Researcher: The target is a TerB family tellurite resistance protein from a Cytophagales bacterium: MFELFESKKTKQIQKHLRNMVILGASDGQLQQTEKEILLKIGTRHGLKKSAIEKIMANPGHKHLPLGKNNEERFQQVYDMVEMTLSDGIAHETELHFCVEMAEKLGFQKSVVGLLIRKISLSIIEGTDKETIKKEVIALLPSFAL

The starting minibinder is: MSEDEEEKQERIEELAELGEEAFEFVEKWAKKNKGSKESTKEAYKILLFFFDLVFEEIQKILQ

Modelled complex:
Amino acid sequence: MFELFESKKTKQIQKHLRNMVILGASDGQLQQTEKEILLKIGTRHGLKKSAIEKIMANPGHKHLPLGKNNEERFQQVYDMVEMTLSDGIAHETELHFCVEMAEKLGFQKSVVGLLIRKISLSIIEGTDKETIKKEVIALLPSFAL
Amino acid sequence: MSEDEEEKQERIEELAELGEEAFEFVEKWAKKNKGSKESTKEAYKILLFFFDLVFEEIQKILQ
Repeated sequence: MFELFESKKTKQIQKHLRNMVILGASDGQLQQTEKEILLKIGTRHGLKKSAIEKIMANPGHKHLPLGKNNEERFQQVYDMVEMTLSDGIAHETELHFCVEMAEKLGFQKSVVGLLIRKISLSIIEGTDKETIKKEVIALLPSFAL
Repeated sequence: MSEDEEEKQERIEELAELGEEAFEFVEKWAKKNKGSKESTKEAYKILLFFFDLVFEEIQKILQ
């Protein structure tokens, strides 16, 4: 199969991974633990190790701003959590990674850990995205910049 | 930040920590409980309701 034939889903996976690399490197170089988590996430979503390493070496953007409205902010955090989750169990190391990325994105540090965990549990329980969105958006005026 | 706003922020942080500690407890319990994915899912449903209660209290403080 030619690598030039990428699905729309593969392009979205690469976009989300690139965004997390940009965030992880925003205050310096990616830490080894961050690199290991990003490799795990990318491989789980079907990316080749070489493709993931290329993204980590050259993410393409130097800044990733927090969304301008609550819909965009929800989408940013939801995509990050959904991509990071695996095997139907919320693992603390992966959740901690999501919390760090959300803080670097600009979410309020004091409550973002709880928000990430709420989204994680909701996804694991099979709550549909529109229901999760309504619940989280109702919280965001209290918890976002 | 005023002293009243500092007190509200501390209360919010304490409630957020409570929710996160409950999550950590359930996650650790689930790792030890290898025999039942159904019990783990039930525990996560209970935890999610607990989170809803915690968020309600935080929103009351912010009002």

Modeller: All structures and effects on binding here are computed predictions, not measurements.

Researcher: Give a verdict on the binder swap F23W: tighter, looser, or the same binding?

Modeller: About the same, as predicted, so the starting design stays the parent for the next step. F23, in the binder's first helix, rests on the target's L95, R117 and L121. The larger tryptophan also reaches target A90, with no clear benefit.

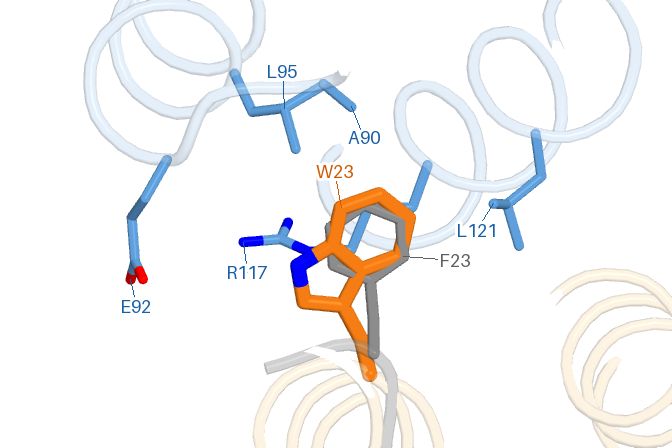
F23W beside target A90, L95, R117 and L121, with the old side chain gray, the new one orange and target residues blue. Only one of the repeated predictions is pictured each time, with dashes for its possible hydrogen bonds; some don't hold up in repeat predictions, and the text doesn't count them.

Researcher: Tell me plainly whether E20W helps or harms binding.

Modeller: It harms predicted binding badly. E20, also in the first helix, lies against target G113 and forms a salt bridge with R117. Tryptophan still touches both and adds target V99, but cannot pair with the charge. Distant binder residues Y44 and Q59 lose contacts too, suggesting that the bulky ring shifts the fit.

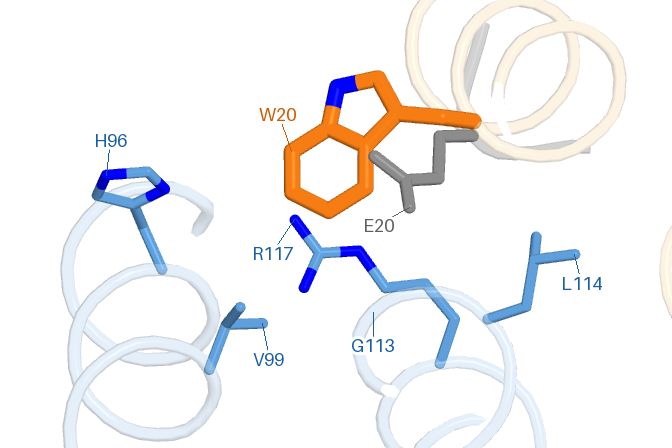
E20W near target V99, G113 and R117.

Researcher: Would Y44L+L48W+F51E disrupt binding?

Modeller: Yes, severely in the prediction, which finds no reliable placement for the binder. In the parent, these second-helix residues all meet target L121, and F51 also covers target L114, R117 and K118. Burying a charge against those leucines could be costly, though the swaps cannot be judged separately.

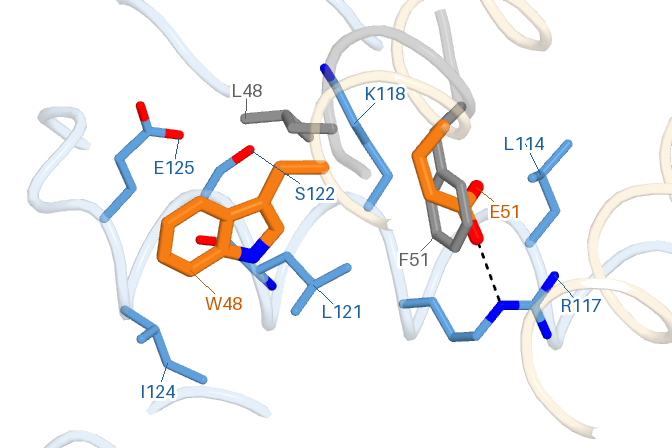
L48W and F51E with target L114, K118, L121 and E125.

Researcher: Is binding tighter, looser, or the same with F51Y?

Modeller: Tighter, by prediction, and this becomes the parent. Tyrosine keeps the ring against target L114, R117, K118 and L121. Its hydroxyl may suit a site where leucines border charged groups, although no hydrogen bond from it is evident. Elsewhere, binder A16 gains target L114 and binder L48 gains target S122, while other contacts drop away, so the cause is uncertain.

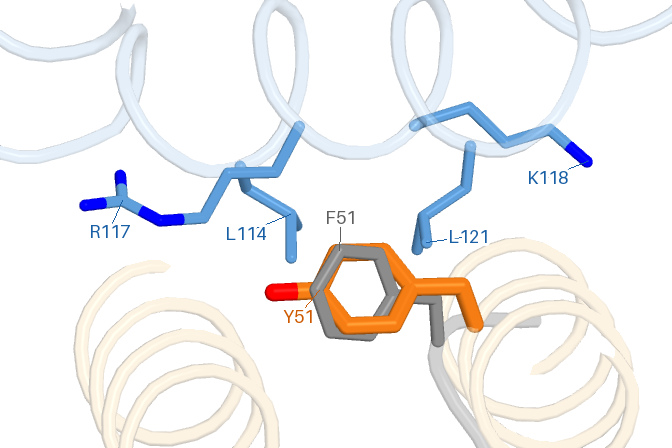
F51Y among target L114, R117, K118 and L121.

Researcher: Does I12L+L47F+I58V help or harm?

Modeller: It harms modelled binding greatly. The binder's L12 and V58 both settle on target V111, with position 58 leaving target L139. F47 only grazes target L121, where leucine sat snugly, and binder E13 loses its hydrogen bond to target S110. All the swaps stay hydrophobic, which suggests that shape matters here too.

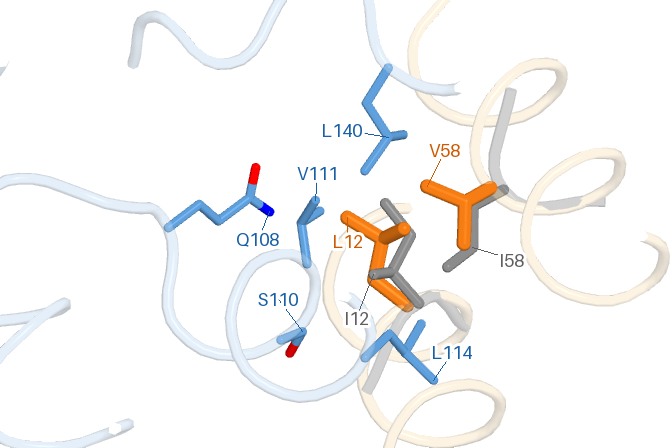
I58V and I12L near target S110, V111 and L114, with the old binder laid onto the new pose.

Researcher: Would E13A+Y44K+F55L disrupt binding?

Modeller: Yes, a large loss is predicted. Alanine cannot make E13's hydrogen bond to target S110. Lysine gives up Y44's contact with target I89, and leucine no longer reaches target V136 as F55 does. The interface thins in several places, so no swap takes the blame alone.

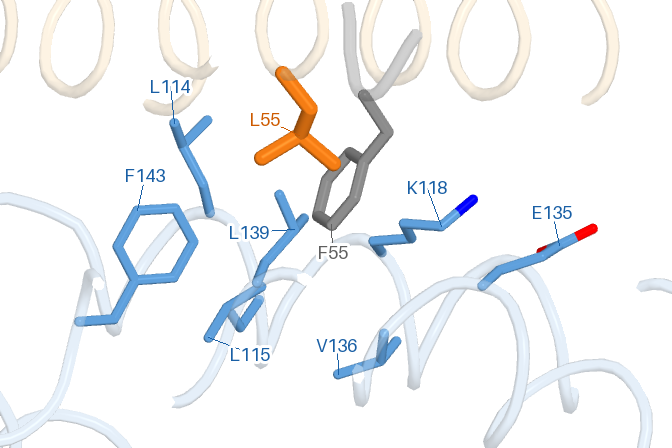
F55L beside target L114, K118, V136 and L139.

Researcher: Your verdict on E27F+V54Y+F55M: tighter, looser, or the same?

Modeller: Much looser, as computed. Binder position 27 trades a hydrogen bond to target E92's backbone for contact with A90, also removing a close pairing of negative charges. Y54 stays on target L114, as valine does, while M55 loses target V136. Any relief from repulsion is apparently outweighed.

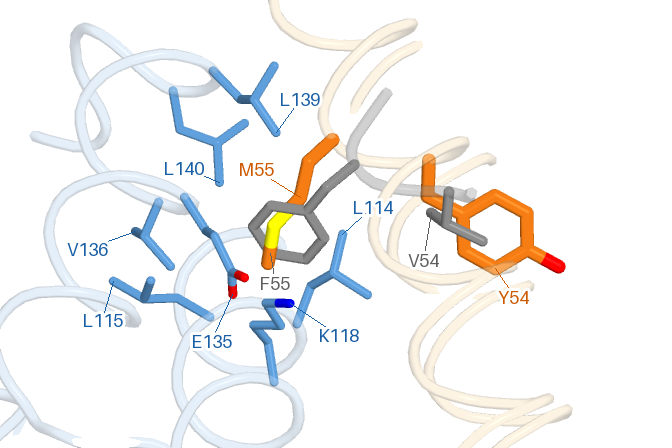
F55M and V54Y with target L114, K118, V136 and L139.

Researcher: Tell me whether E13D+A16P+Y51Q helps or harms.

Modeller: It harms predicted binding severely, leaving no trustworthy bound arrangement. In the parent, E13 bonds to target S110, A16 nestles against target V111 and L114, and Y51 spans the target's L114 to L121 patch. Proline may distort the first helix and glutamine removes a central ring, but their separate effects are unknown.

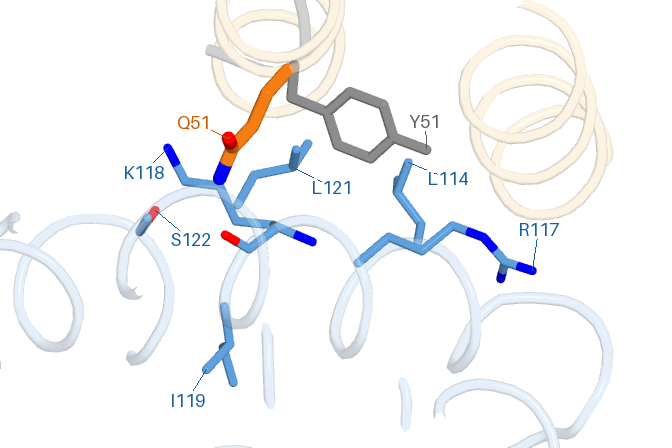
Y51Q near target L114, R117, K118 and L121, with the variant laid onto the parent's pose.

Researcher: Would F55Y disrupt binding?

Modeller: Yes, binding is predicted to weaken. Tyrosine retains F55's contacts with target L114, K118, V136 and L139 and adds F143, so the contacts alone don't explain the loss. Perhaps this largely hydrophobic pocket strips water from the hydroxyl without offering it a partner.

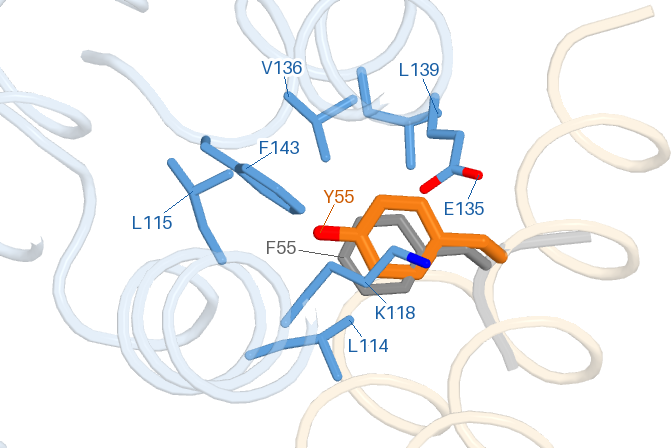
F55Y among target L114, K118, V136, L139 and F143.

Researcher: Tighter, looser, or the same for A16H?

Modeller: Far looser in the prediction. The small alanine fits against target V111 and L114. Histidine touches more of the target and hydrogen-bonds to its backbone at S110, G113 and L114, while binder Q9 loses its bond to target Q108. The likely problem is crowding where the two chains approach closely.

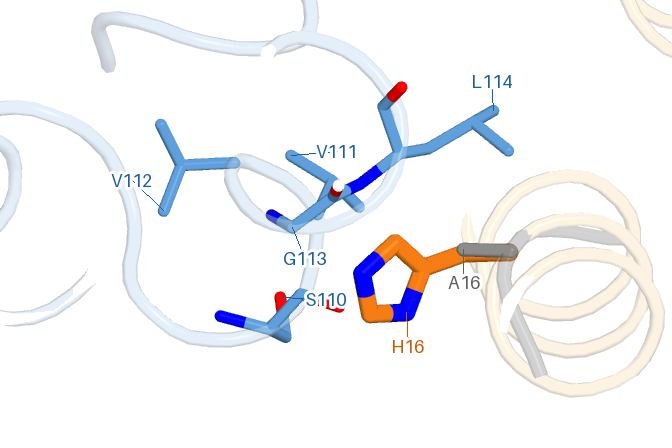
A16H against target S110, V111, G113 and L114.

Researcher: Does Q9M+F23M+D52N help or harm binding?

Modeller: It is expected to harm it. M9 loses the hydrogen bond to target Q108, and M23 keeps target R117 but lets go of L95 and L121. N52 replaces a salt bridge to target K118 with a hydrogen bond. Binder Y44 gains contacts, seemingly without making up the difference.

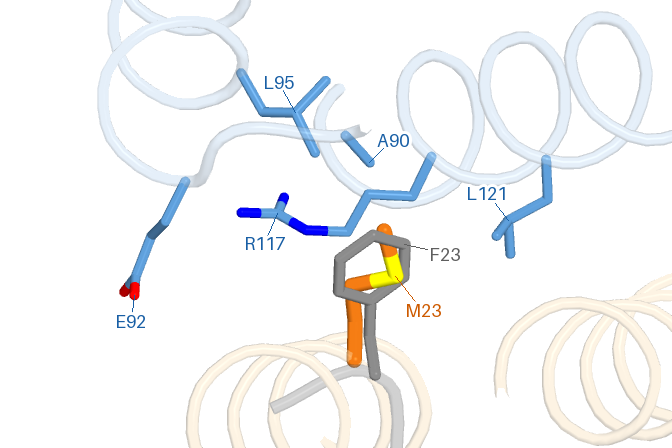
F23M near target L95, R117 and L121.

Researcher: Would Q9F+E20L+L48A disrupt binding?

Modeller: No, predicted binding looks about the same, and the parent stays. F9 lies on target Q108 and V111 in place of a hydrogen bond. L20 gives up the salt bridge and just brushes target R117, while A48 keeps target E125 but leaves L121 and S122. Either those contacts are dispensable or the swaps offset each other.

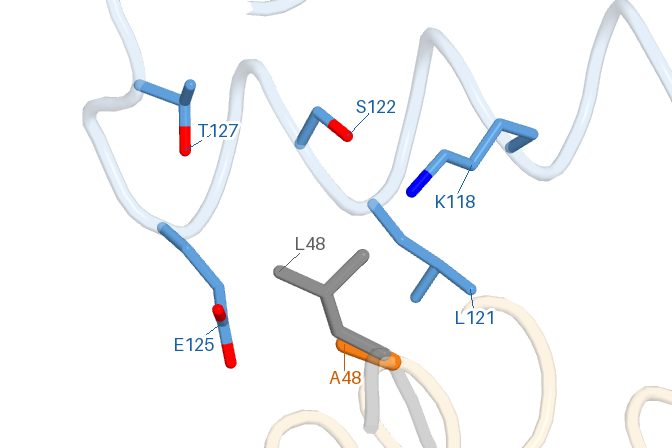
L48A beside target L121, S122 and E125.

Researcher: Give a verdict on I12V+L15K+F55L.

Modeller: Looser, as modelled. Binder positions 12 and 15 have little contact with the target before or after. L55 exchanges target V136 for F143, while binder E13 and A16 lose target S110 and V111, respectively. Removing the phenyl ring may contribute, but this step doesn't isolate it.

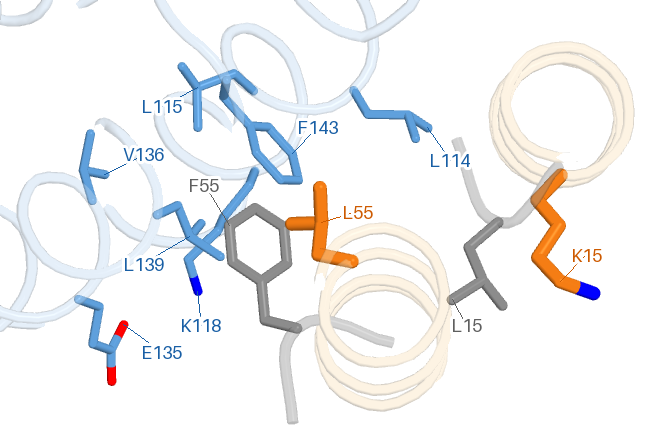
F55L and L15K with target L114, V136, L139 and F143.

Researcher: Plainly, does E20L+F23W+Q59K help or harm?

Modeller: It helps predicted binding, and all three swaps join F51Y in the new parent. L20 lies on target G113 and R117 without the salt bridge, and W23 extends to target A90. K59 keeps target L139 and adds a hydrogen bond to the backbone of E135, whose negative charge may also suit lysine. Binder Y44 now bonds to target A90's backbone and touches I124. F23W alone and the earlier set containing E20L make little difference, so Q59K is a tempting explanation, but the gain may need the combination.

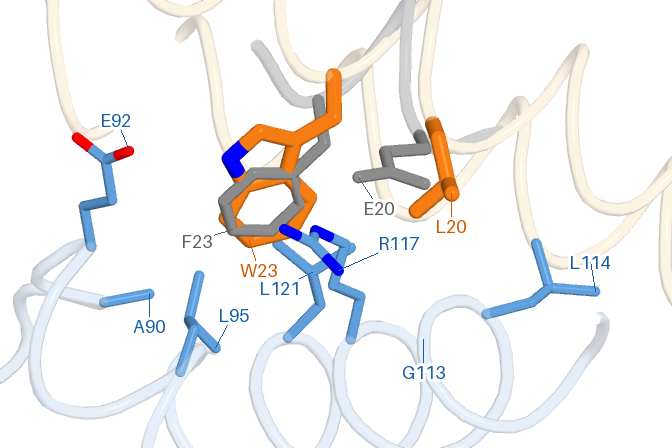
F23W and E20L with target A90, L95, G113, R117 and L121.

Researcher: Would L20I+Y51S+L62F disrupt binding?

Modeller: Yes, the computed loss is large. S51 only skims target L114, abandoning the broad patch that tyrosine covers. I20 shifts from target R117 to L114, and F62 keeps target S142 but loses L139. The missing central ring is a plausible cause, though the other swaps may contribute.

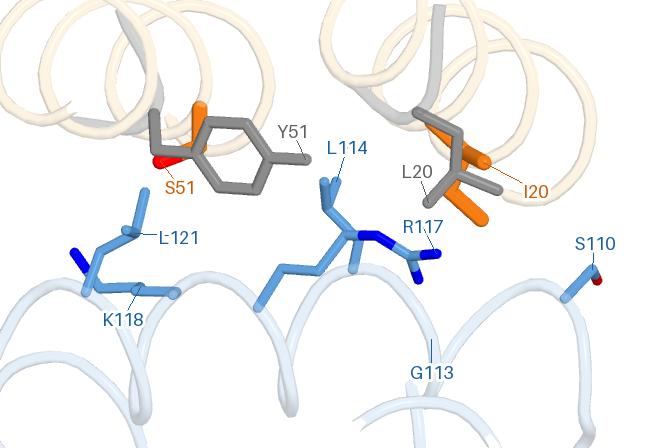
L20I and Y51S near target G113, L114, R117, K118 and L121.

Researcher: And Y44F: tighter, looser, or the same?

Modeller: Looser, by prediction, so the parent stands. Y44 touches target I89, A90, L121 and I124 and hydrogen-bonds to A90's backbone. Phenylalanine lacks only the hydroxyl, yet retains just L121. That suggests the hydroxyl anchors the ring against the target's loop.

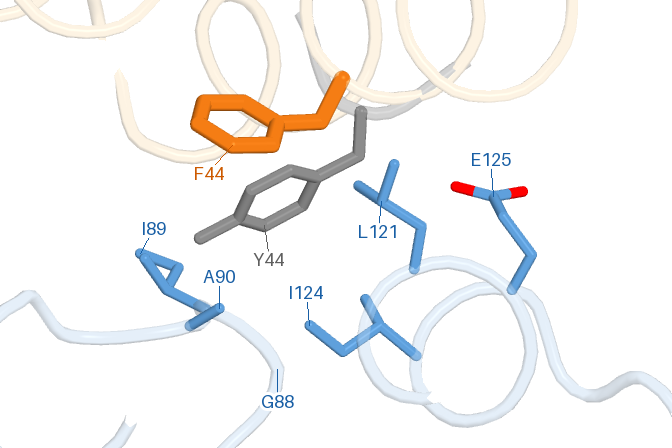
Y44F beside target I89, A90, L121 and I124.

Researcher: Which design comes out best overall?

Modeller: The one carrying E20L+F23W+F51Y+Q59K, with a confidently modelled interface and far better predicted binding than the start: MSEDEEEKQERIEELAELGLEAWEFVEKWAKKNKGSKESTKEAYKILLFFYDLVFEEIKKILQ

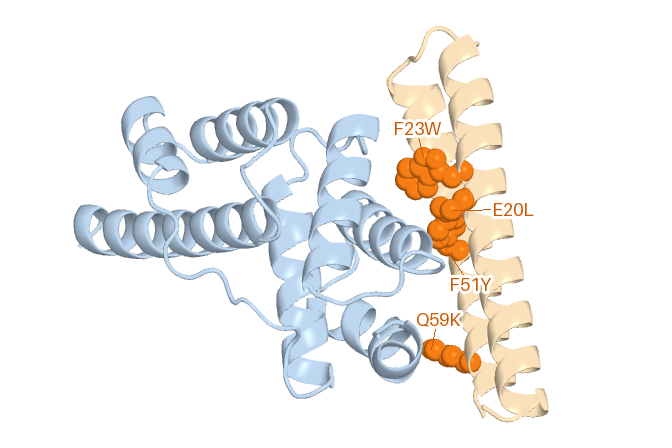
The whole final complex, with the target pale blue, the binder pale orange and the side chains changed from the start as orange spheres.

Researcher: What does this target want from a binder?

Modeller: The predictions favor aromatic side chains along the target helix bearing L114, R117, K118 and L121, with hydroxyls placed selectively. On the binder, tyrosine beats phenylalanine at 51, between leucines and basic residues, and at 44, where it reaches the loop backbone. Phenylalanine does better at 55, against target V136 and L139. Position 23 accepts phenylalanine or tryptophan.

Around that core, the predictions favor a small alanine at binder position 16 and the combination of L20, W23 and K59. The best design also keeps E13's hydrogen bond to target S110 and D52's salt bridge to target K118, though neither is tested alone.

They argue against bulk at binder position 16, tryptophan at 20 and, from combined swaps only, removing the rings at 51 or 55. Extra contacts are no guarantee: H16 and Y55 both touch more of the target, yet both weaken predicted binding.